Client: The target is the HTH-type transcriptional regulator SarZ, from Sulfolobaceae.

Target sequence: MLKNEEKVKVFSNIAKINRAMQRELNKRLDKIGLTYLDFLVLRALTEGQSTMVSLSRRFYVTQSAMTIAIDRLERNGLVKRERDKQDRRVIYVKITDEGIKIFQKAIEVYLQLAEEILNGIDTELIMETINNLEKILEKINSLKD

Starting minibinder: MSEKEKEIKKLVDEAEKILYGNVADPKAREESLAIFEKALAILAESEGVDEELVLRARTGANFHLAPYIT

Here is the predicted structure of the unmutated complex.
Amino acid sequence: MLKNEEKVKVFSNIAKINRAMQRELNKRLDKIGLTYLDFLVLRALTEGQSTMVSLSRRFYVTQSAMTIAIDRLERNGLVKRERDKQDRRVIYVKITDEGIKIFQKAIEVYLQLAEEILNGIDTELIMETINNLEKILEKINSLKD
Amino acid sequence: MSEKEKEIKKLVDEAEKILYGNVADPKAREESLAIFEKALAILAESEGVDEELVLRARTGANFHLAPYIT
Repeated sequence: MLKNEEKVKVFSNIAKINRAMQRELNKRLDKIGLTYLDFLVLRALTEGQSTMVSLSRRFYVTQSAMTIAIDRLERNGLVKRERDKQDRRVIYVKITDEGIKIFQKAIEVYLQLAEEILNGIDTELIMETINNLEKILEKINSLKD
Repeated sequence: MSEKEKEIKKLVDEAEKILYGNVADPKAREESLAIFEKALAILAESEGVDEELVLRARTGANFHLAPYIT
């Protein structure tokens, strides 16, 4: 039977790992001209176009912070704004071909970081960690409705 | 350019055309990945392939990881 400390440590370790990974990735992405928020925005736009409002909500940033990020990305040719033809008050943000190329470089940065972190850890232990995290996620997802 | 390098370039060019016009389309992502993987398989048996072409093939194939990165 798990002690309360062990129950807490599972989730605190997940949170600490996520924060540490984001912090380190942000430092490395800076070398290719991206912030971590830029990386998340580009990734989201590979799924399809989005509005400024939906991006701000999705990533929990103010609209002014998102505007600054999109302006920078657009100035660098990585995204473009496009006004909806049926409702000109709606402005979509789309990723460009150059944005996709930079995002692919960001994936390489991510993979290099992941390799550095995981190097030296036994492969079977990594696979068990993946499986256990998936089980925990499945349990969380099953709590709804 | 070697025969293998020409074939790799042809595959990478084809995969990029499928992907870059349709990055949000799951079918385009799946189709382009299959082609990038063919290019990588030939690369594994090749020597002296242009470094830029190698990078294009690898980064193109790794694009499938995008949905898993958060």

Consultant: Every structure here is predicted, and every change in binding comes from a computational model's assessment of those structures rather than from measurement.

Client: The first trial is V23I, in a binder loop. What happens?

Consultant: Predicted binding is about the same, so the starting design remains the incumbent, the best so far. Isoleucine adds one carbon to an already hydrophobic side chain. Neither version has a reliable placement on the target, so there are no contacts to compare.

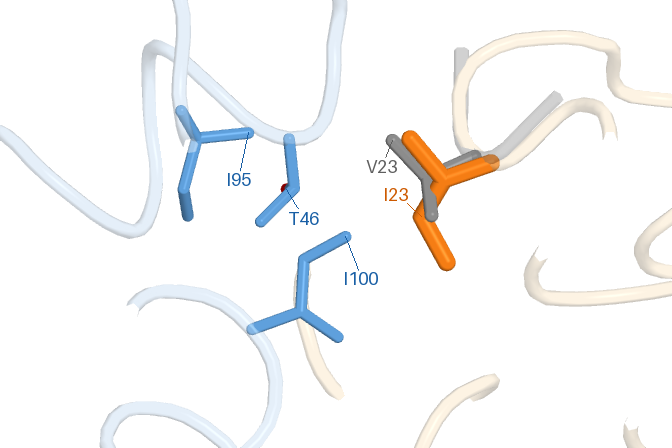
V23I with target T46, I95 and I100, showing the old side chain in gray, the new one in orange and target residues in blue. Throughout, dashed lines are the polar contacts of just the one model drawn; a bond that most other predictions lack is treated as absent in the text.

Client: What about F63Y, in the binder's third helix?

Consultant: It is predicted to bind more weakly and is dropped. Tyrosine puts a polar hydroxyl on the ring, which can be costly to bury, but with neither design docking convincingly the cause is unknown.

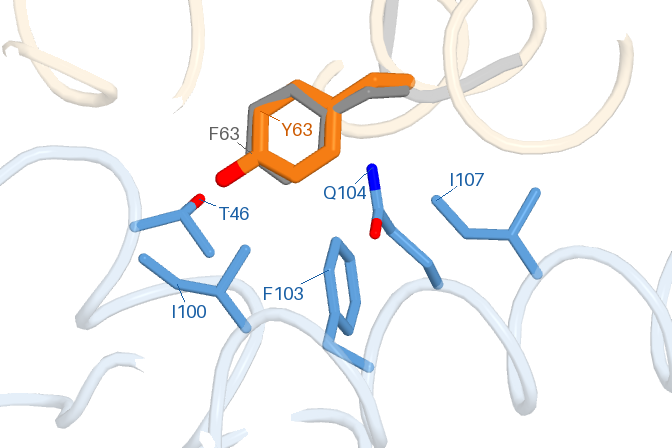
F63Y with target T46, I100, F103, Q104 and I107.

Client: And R58E, on the same helix?

Consultant: The model has it binding more weakly than the incumbent. The swap turns a positive side chain negative, though no dependable arrangement of the chains shows what that charge faces.

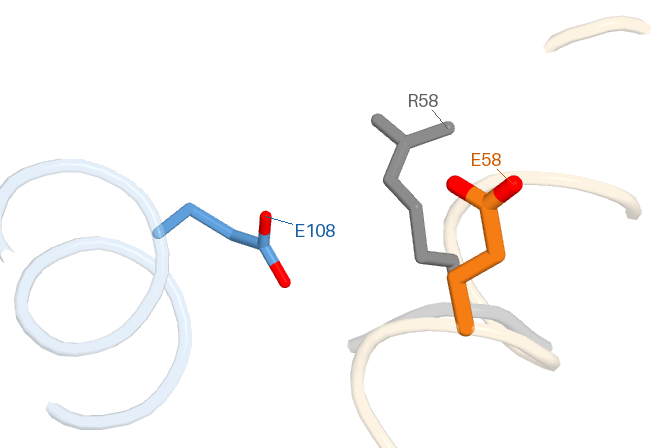
R58E with target E108.

Client: How does R58H compare?

Consultant: This too is predicted to bind more weakly. Histidine is shorter than arginine and mostly neutral. Both replacements give up the positive charge, which hints that it matters, but the docking is still too uncertain to say why.

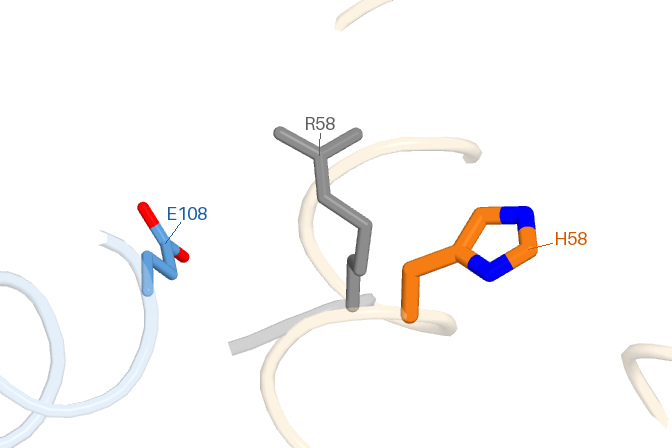
R58H with target E108.

Client: What does F63G do?

Consultant: Expected binding hardly moves, and the incumbent stays. Glycine removes the whole aromatic side chain, but a tie between two designs without a settled placement says little about the ring's value in a formed interface.

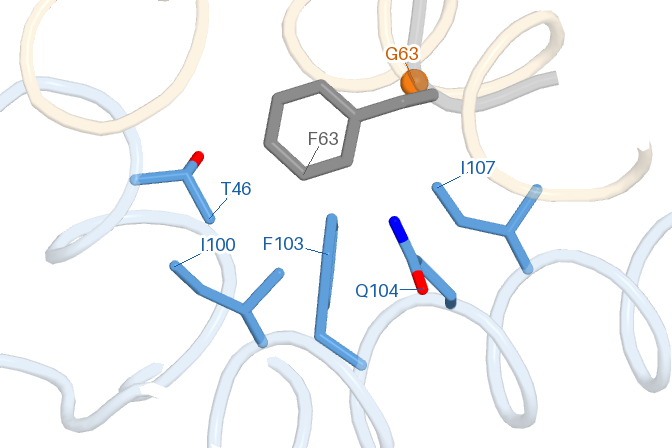
F63G with target T46, I100, F103, Q104 and I107.

Client: Next is T59G, also in the third helix.

Consultant: That design is predicted to bind more tightly and becomes the incumbent. A well-defined complex appears, with binder G59 just grazing target Q104, I107 and E108. Glycine usually destabilizes a helix and has no side chain to offer, so I infer that removing the branched threonine lets this helix sit closer to the target.

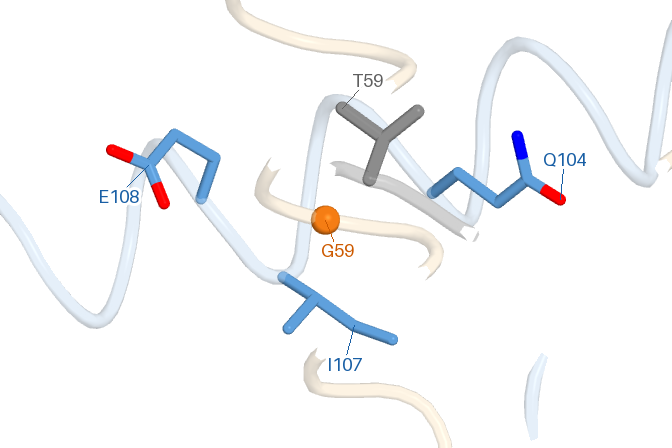
T59G with target Q104, I107 and E108.

Client: With G59 in place, how does R58E fare?

Consultant: It is predicted to bind far more weakly. In the incumbent, binder R58 lies against target E108 and forms a salt bridge with it, while the variant has no reliable placement. Glutamate would replace attraction with repulsion between two acids, which may also account for its earlier failure. Arginine stays.

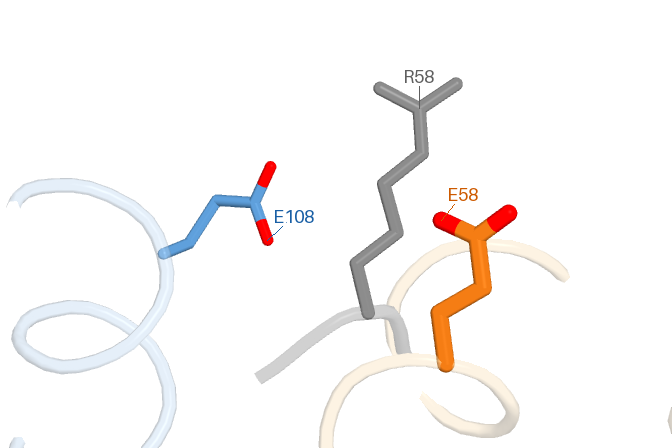
R58E in the G59 design, with target E108.

Client: What comes of A24S, in the loop after the first helix?

Consultant: There is no appreciable change in predicted binding, so alanine is retained. Binder A24 rests against target E47, whereas serine only brushes target T46, E47 and G48. Binder F63 gains contact with target Q104, but the new hydroxyl finds no hydrogen bond across the interface.

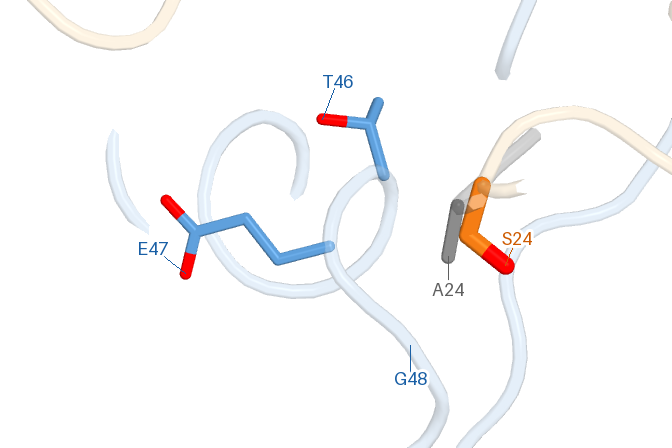
A24S with target T46, E47 and G48.

Client: And F36H, in the binder's second helix?

Consultant: It is expected to bind about as tightly as the incumbent and is not adopted. Either ring only skims target Q104. Elsewhere, binder F63 gains packing against that glutamine while binder E16 loses its hydrogen bond to it, so the two changes may offset each other.

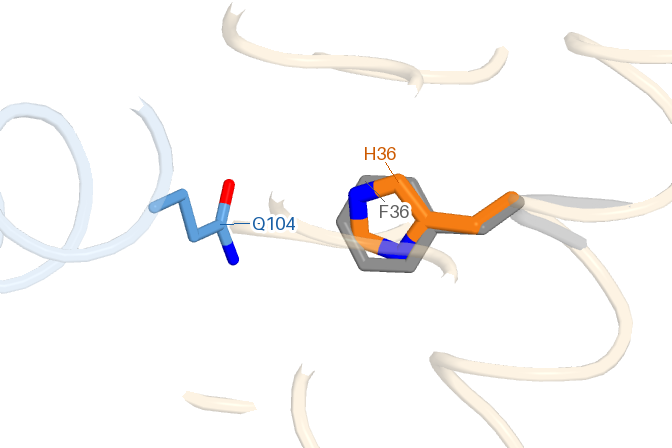
F36H with target Q104.

Client: This trial pairs two loop swaps, Y20N/T70A. What is the result?

Consultant: The pair is predicted to bind more tightly, and both swaps carry forward. Binder Y20 lies against target D97, and asparagine keeps that contact while adding a hydrogen bond, its amide being a suitable donor for the acid. At the binder's tip, T70 only grazes target L25, Y36, F39, L40 and R43, whereas alanine's small nonpolar side chain settles against the aromatic Y36 and F39. Binder F63 also picks up target Q104. Since the swaps arrive together, neither can take the credit alone.

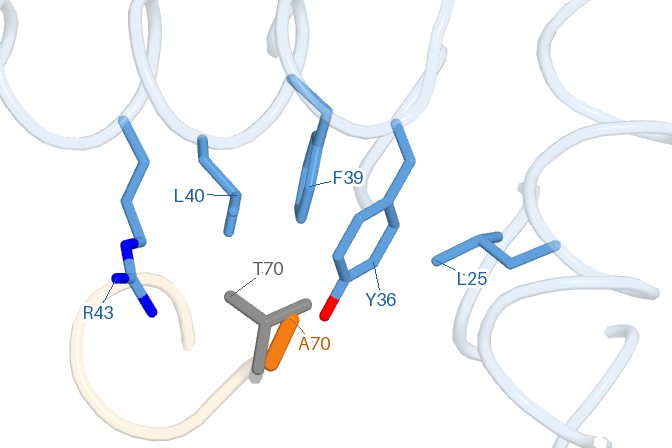
T70A with target L25, Y36, F39, L40 and R43.

Client: What about E52D, in the third helix?

Consultant: The prediction is that it binds more tightly, making it the new incumbent. Both acids lie against target K105 and form a salt bridge with it, so the contacts do not explain the gain. Aspartate is one carbon shorter and might lose less freedom on pairing, but that is conjecture.

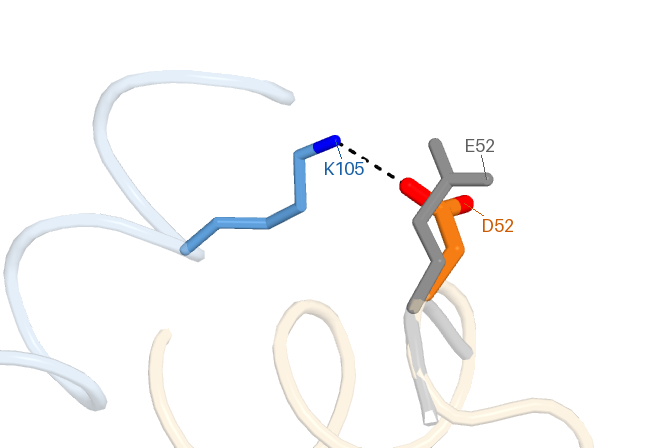
E52D with target K105.

Client: How does R29S, in the second helix, turn out?

Consultant: It is expected to bind far more weakly and is discarded. Binder R29 donates a hydrogen bond to the backbone of target T46, and with serine the model no longer finds a convincing complex. Serine is probably too short to span that gap, which suggests that arginine's reach helps anchor the binder.

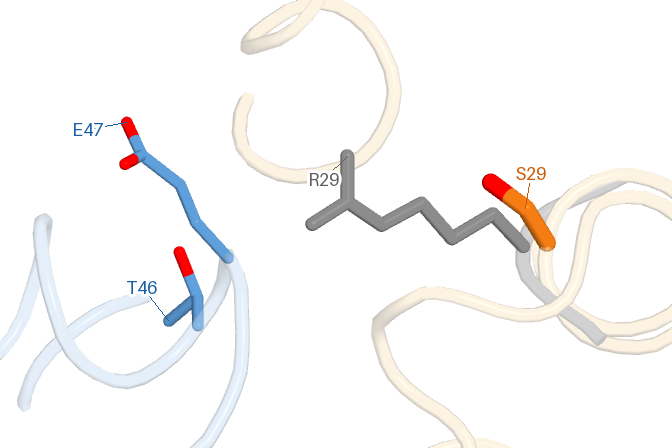
R29S, with the variant laid onto the earlier design's pose, beside target T46 and E47.

Client: And L19A, in the first helix?

Consultant: With alanine the design is predicted to bind more weakly, so leucine stays. Binder L19 makes hydrophobic contact with target I100, while alanine holds no consistent contact. Binder N20 now meets I100 but loses its hydrogen bond to target D97. Also gone are binder E16's hydrogen bond to target Q104 and binder V23's contact with target T46. The leucine seems to help position its neighbors.

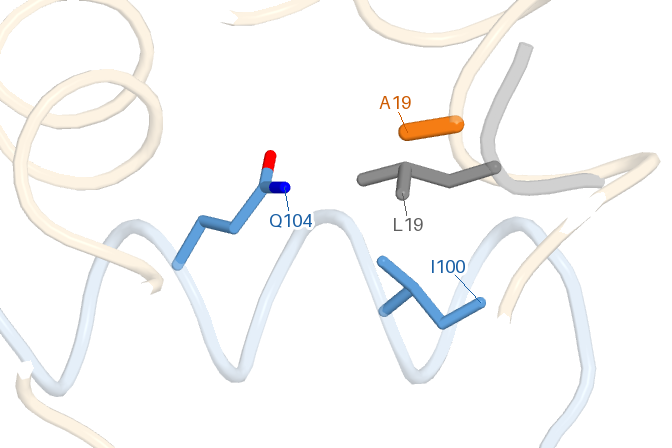
L19A with target I100 and Q104.

Client: What happens with A66L, in the third helix?

Consultant: The model has it binding far more weakly, and the incumbent stands. Both side chains touch target F103, but with leucine, binder F63 loses target T46 and binder A70 loses target Y36. New contacts to target Q104, from binder E16 and the backbone of binder R56, do not compensate. The extra bulk probably shifts the helix out of a close fit.

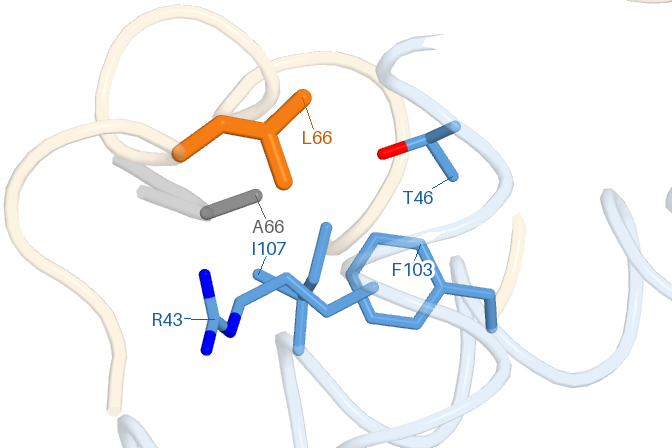
A66L with target R43, T46, F103 and I107.

Client: Back in the loop, what does N20S do?

Consultant: This variant is predicted to bind more tightly and takes over as the incumbent. Serine keeps the hydrogen bond to target D97 without asparagine's packing against it. A compact hydroxyl may supply the same bond with less crowding, though the contacts alone do not establish that.

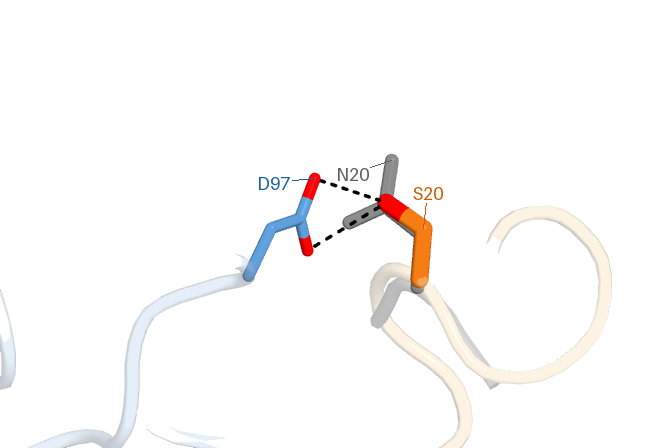
N20S with target D97.

Client: How about L55Q/G59A, both in the third helix?

Consultant: Together they yield a design expected to bind far more weakly, so neither is kept. Binder L55 lies against target K105 and E108, whose carbon stems suit a hydrophobic partner, while glutamine only brushes E108. Alanine at binder position 59 presses on target Q104, which glycine merely grazes. Binder E16 loses its contact with target K101 and its hydrogen bond to Q104, and binder S20 loses its bond to target D97. Lost packing, added crowding or both could be responsible.

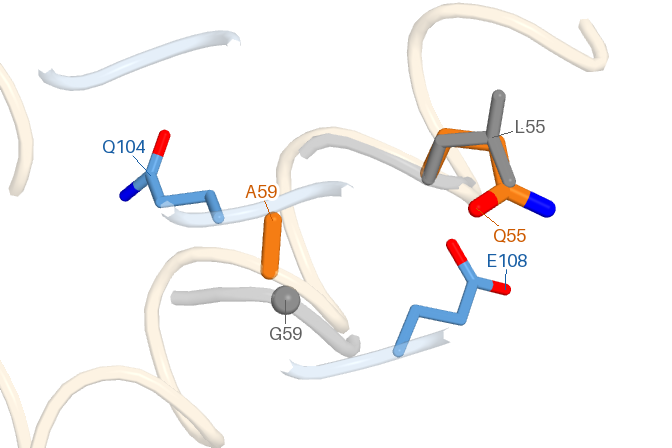
L55Q/G59A, with the old binder laid onto the new pose, beside target Q104 and E108.

Client: And S20M, in the loop?

Consultant: It is predicted to bind more weakly, so serine remains. Methionine lies against target D97 and K101, and the backbone of binder R56 gains a hydrogen bond to target Q104, but the hydrogen bond to D97 disappears. Tyrosine also lacks that bond, while asparagine and serine make it, so this site appears to prefer a small donor to a bulky side chain.

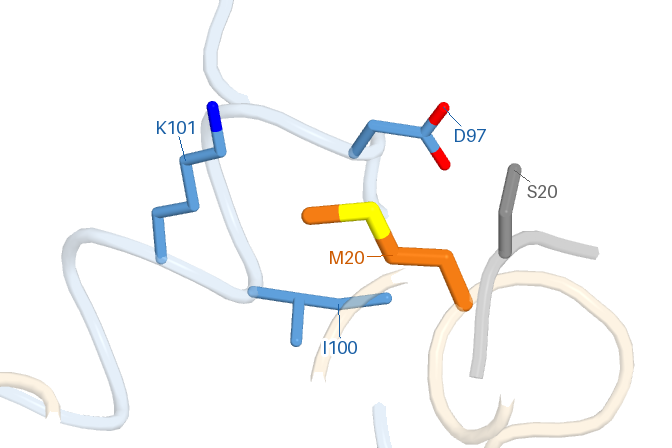
S20M with target D97, I100 and K101.

Client: Which design comes out best overall?

Consultant: The one carrying Y20S/E52D/T59G/T70A. It is predicted to bind far more tightly than the start, with a confidently modelled interface.

Final sequence: MSEKEKEIKKLVDEAEKILSGNVADPKAREESLAIFEKALAILAESEGVDEDLVLRARGGANFHLAPYIA

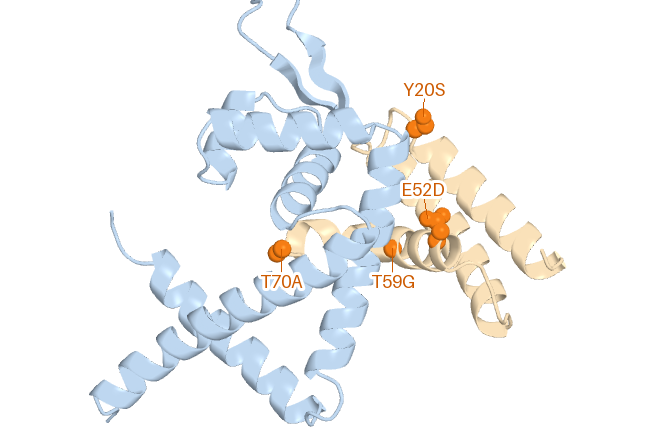
The final complex, with the target in pale blue, the binder in pale orange and the side chains that differ from the start as orange spheres.

Client: What does this target want from a binder?

Consultant: The predictions favor a closely fitting third helix, with glycine at binder position 59 and alanine at 66. Around these, binder L55 covers target K105 and E108, and binder F63 meets target T46, F103, Q104 and I107, although F63 is varied only before a clear complex emerges. Binder N62 and L65 touch target L111, and the binder's I69 and A70 rest on target aromatics while their backbones hydrogen-bond to target R43. None of those four is tested alone.

Among polar contacts, the predictions favor binder aspartate 52 opposite target K105, arginine 58 opposite target E108, arginine 29 reaching the target's T46 backbone, and serine 20 bonding to target D97. Leucine at binder position 19 appears to support that last bond, along with the one from binder E16 to target Q104.

On the binder, they argue against an acid or histidine at 58, short side chains at 19 or 29, methionine at 20, tyrosine at 63, leucine at 66 and the L55Q/G59A pair. The modelled interface favors small residues where the chains come close, and long ones where a partner must be reached.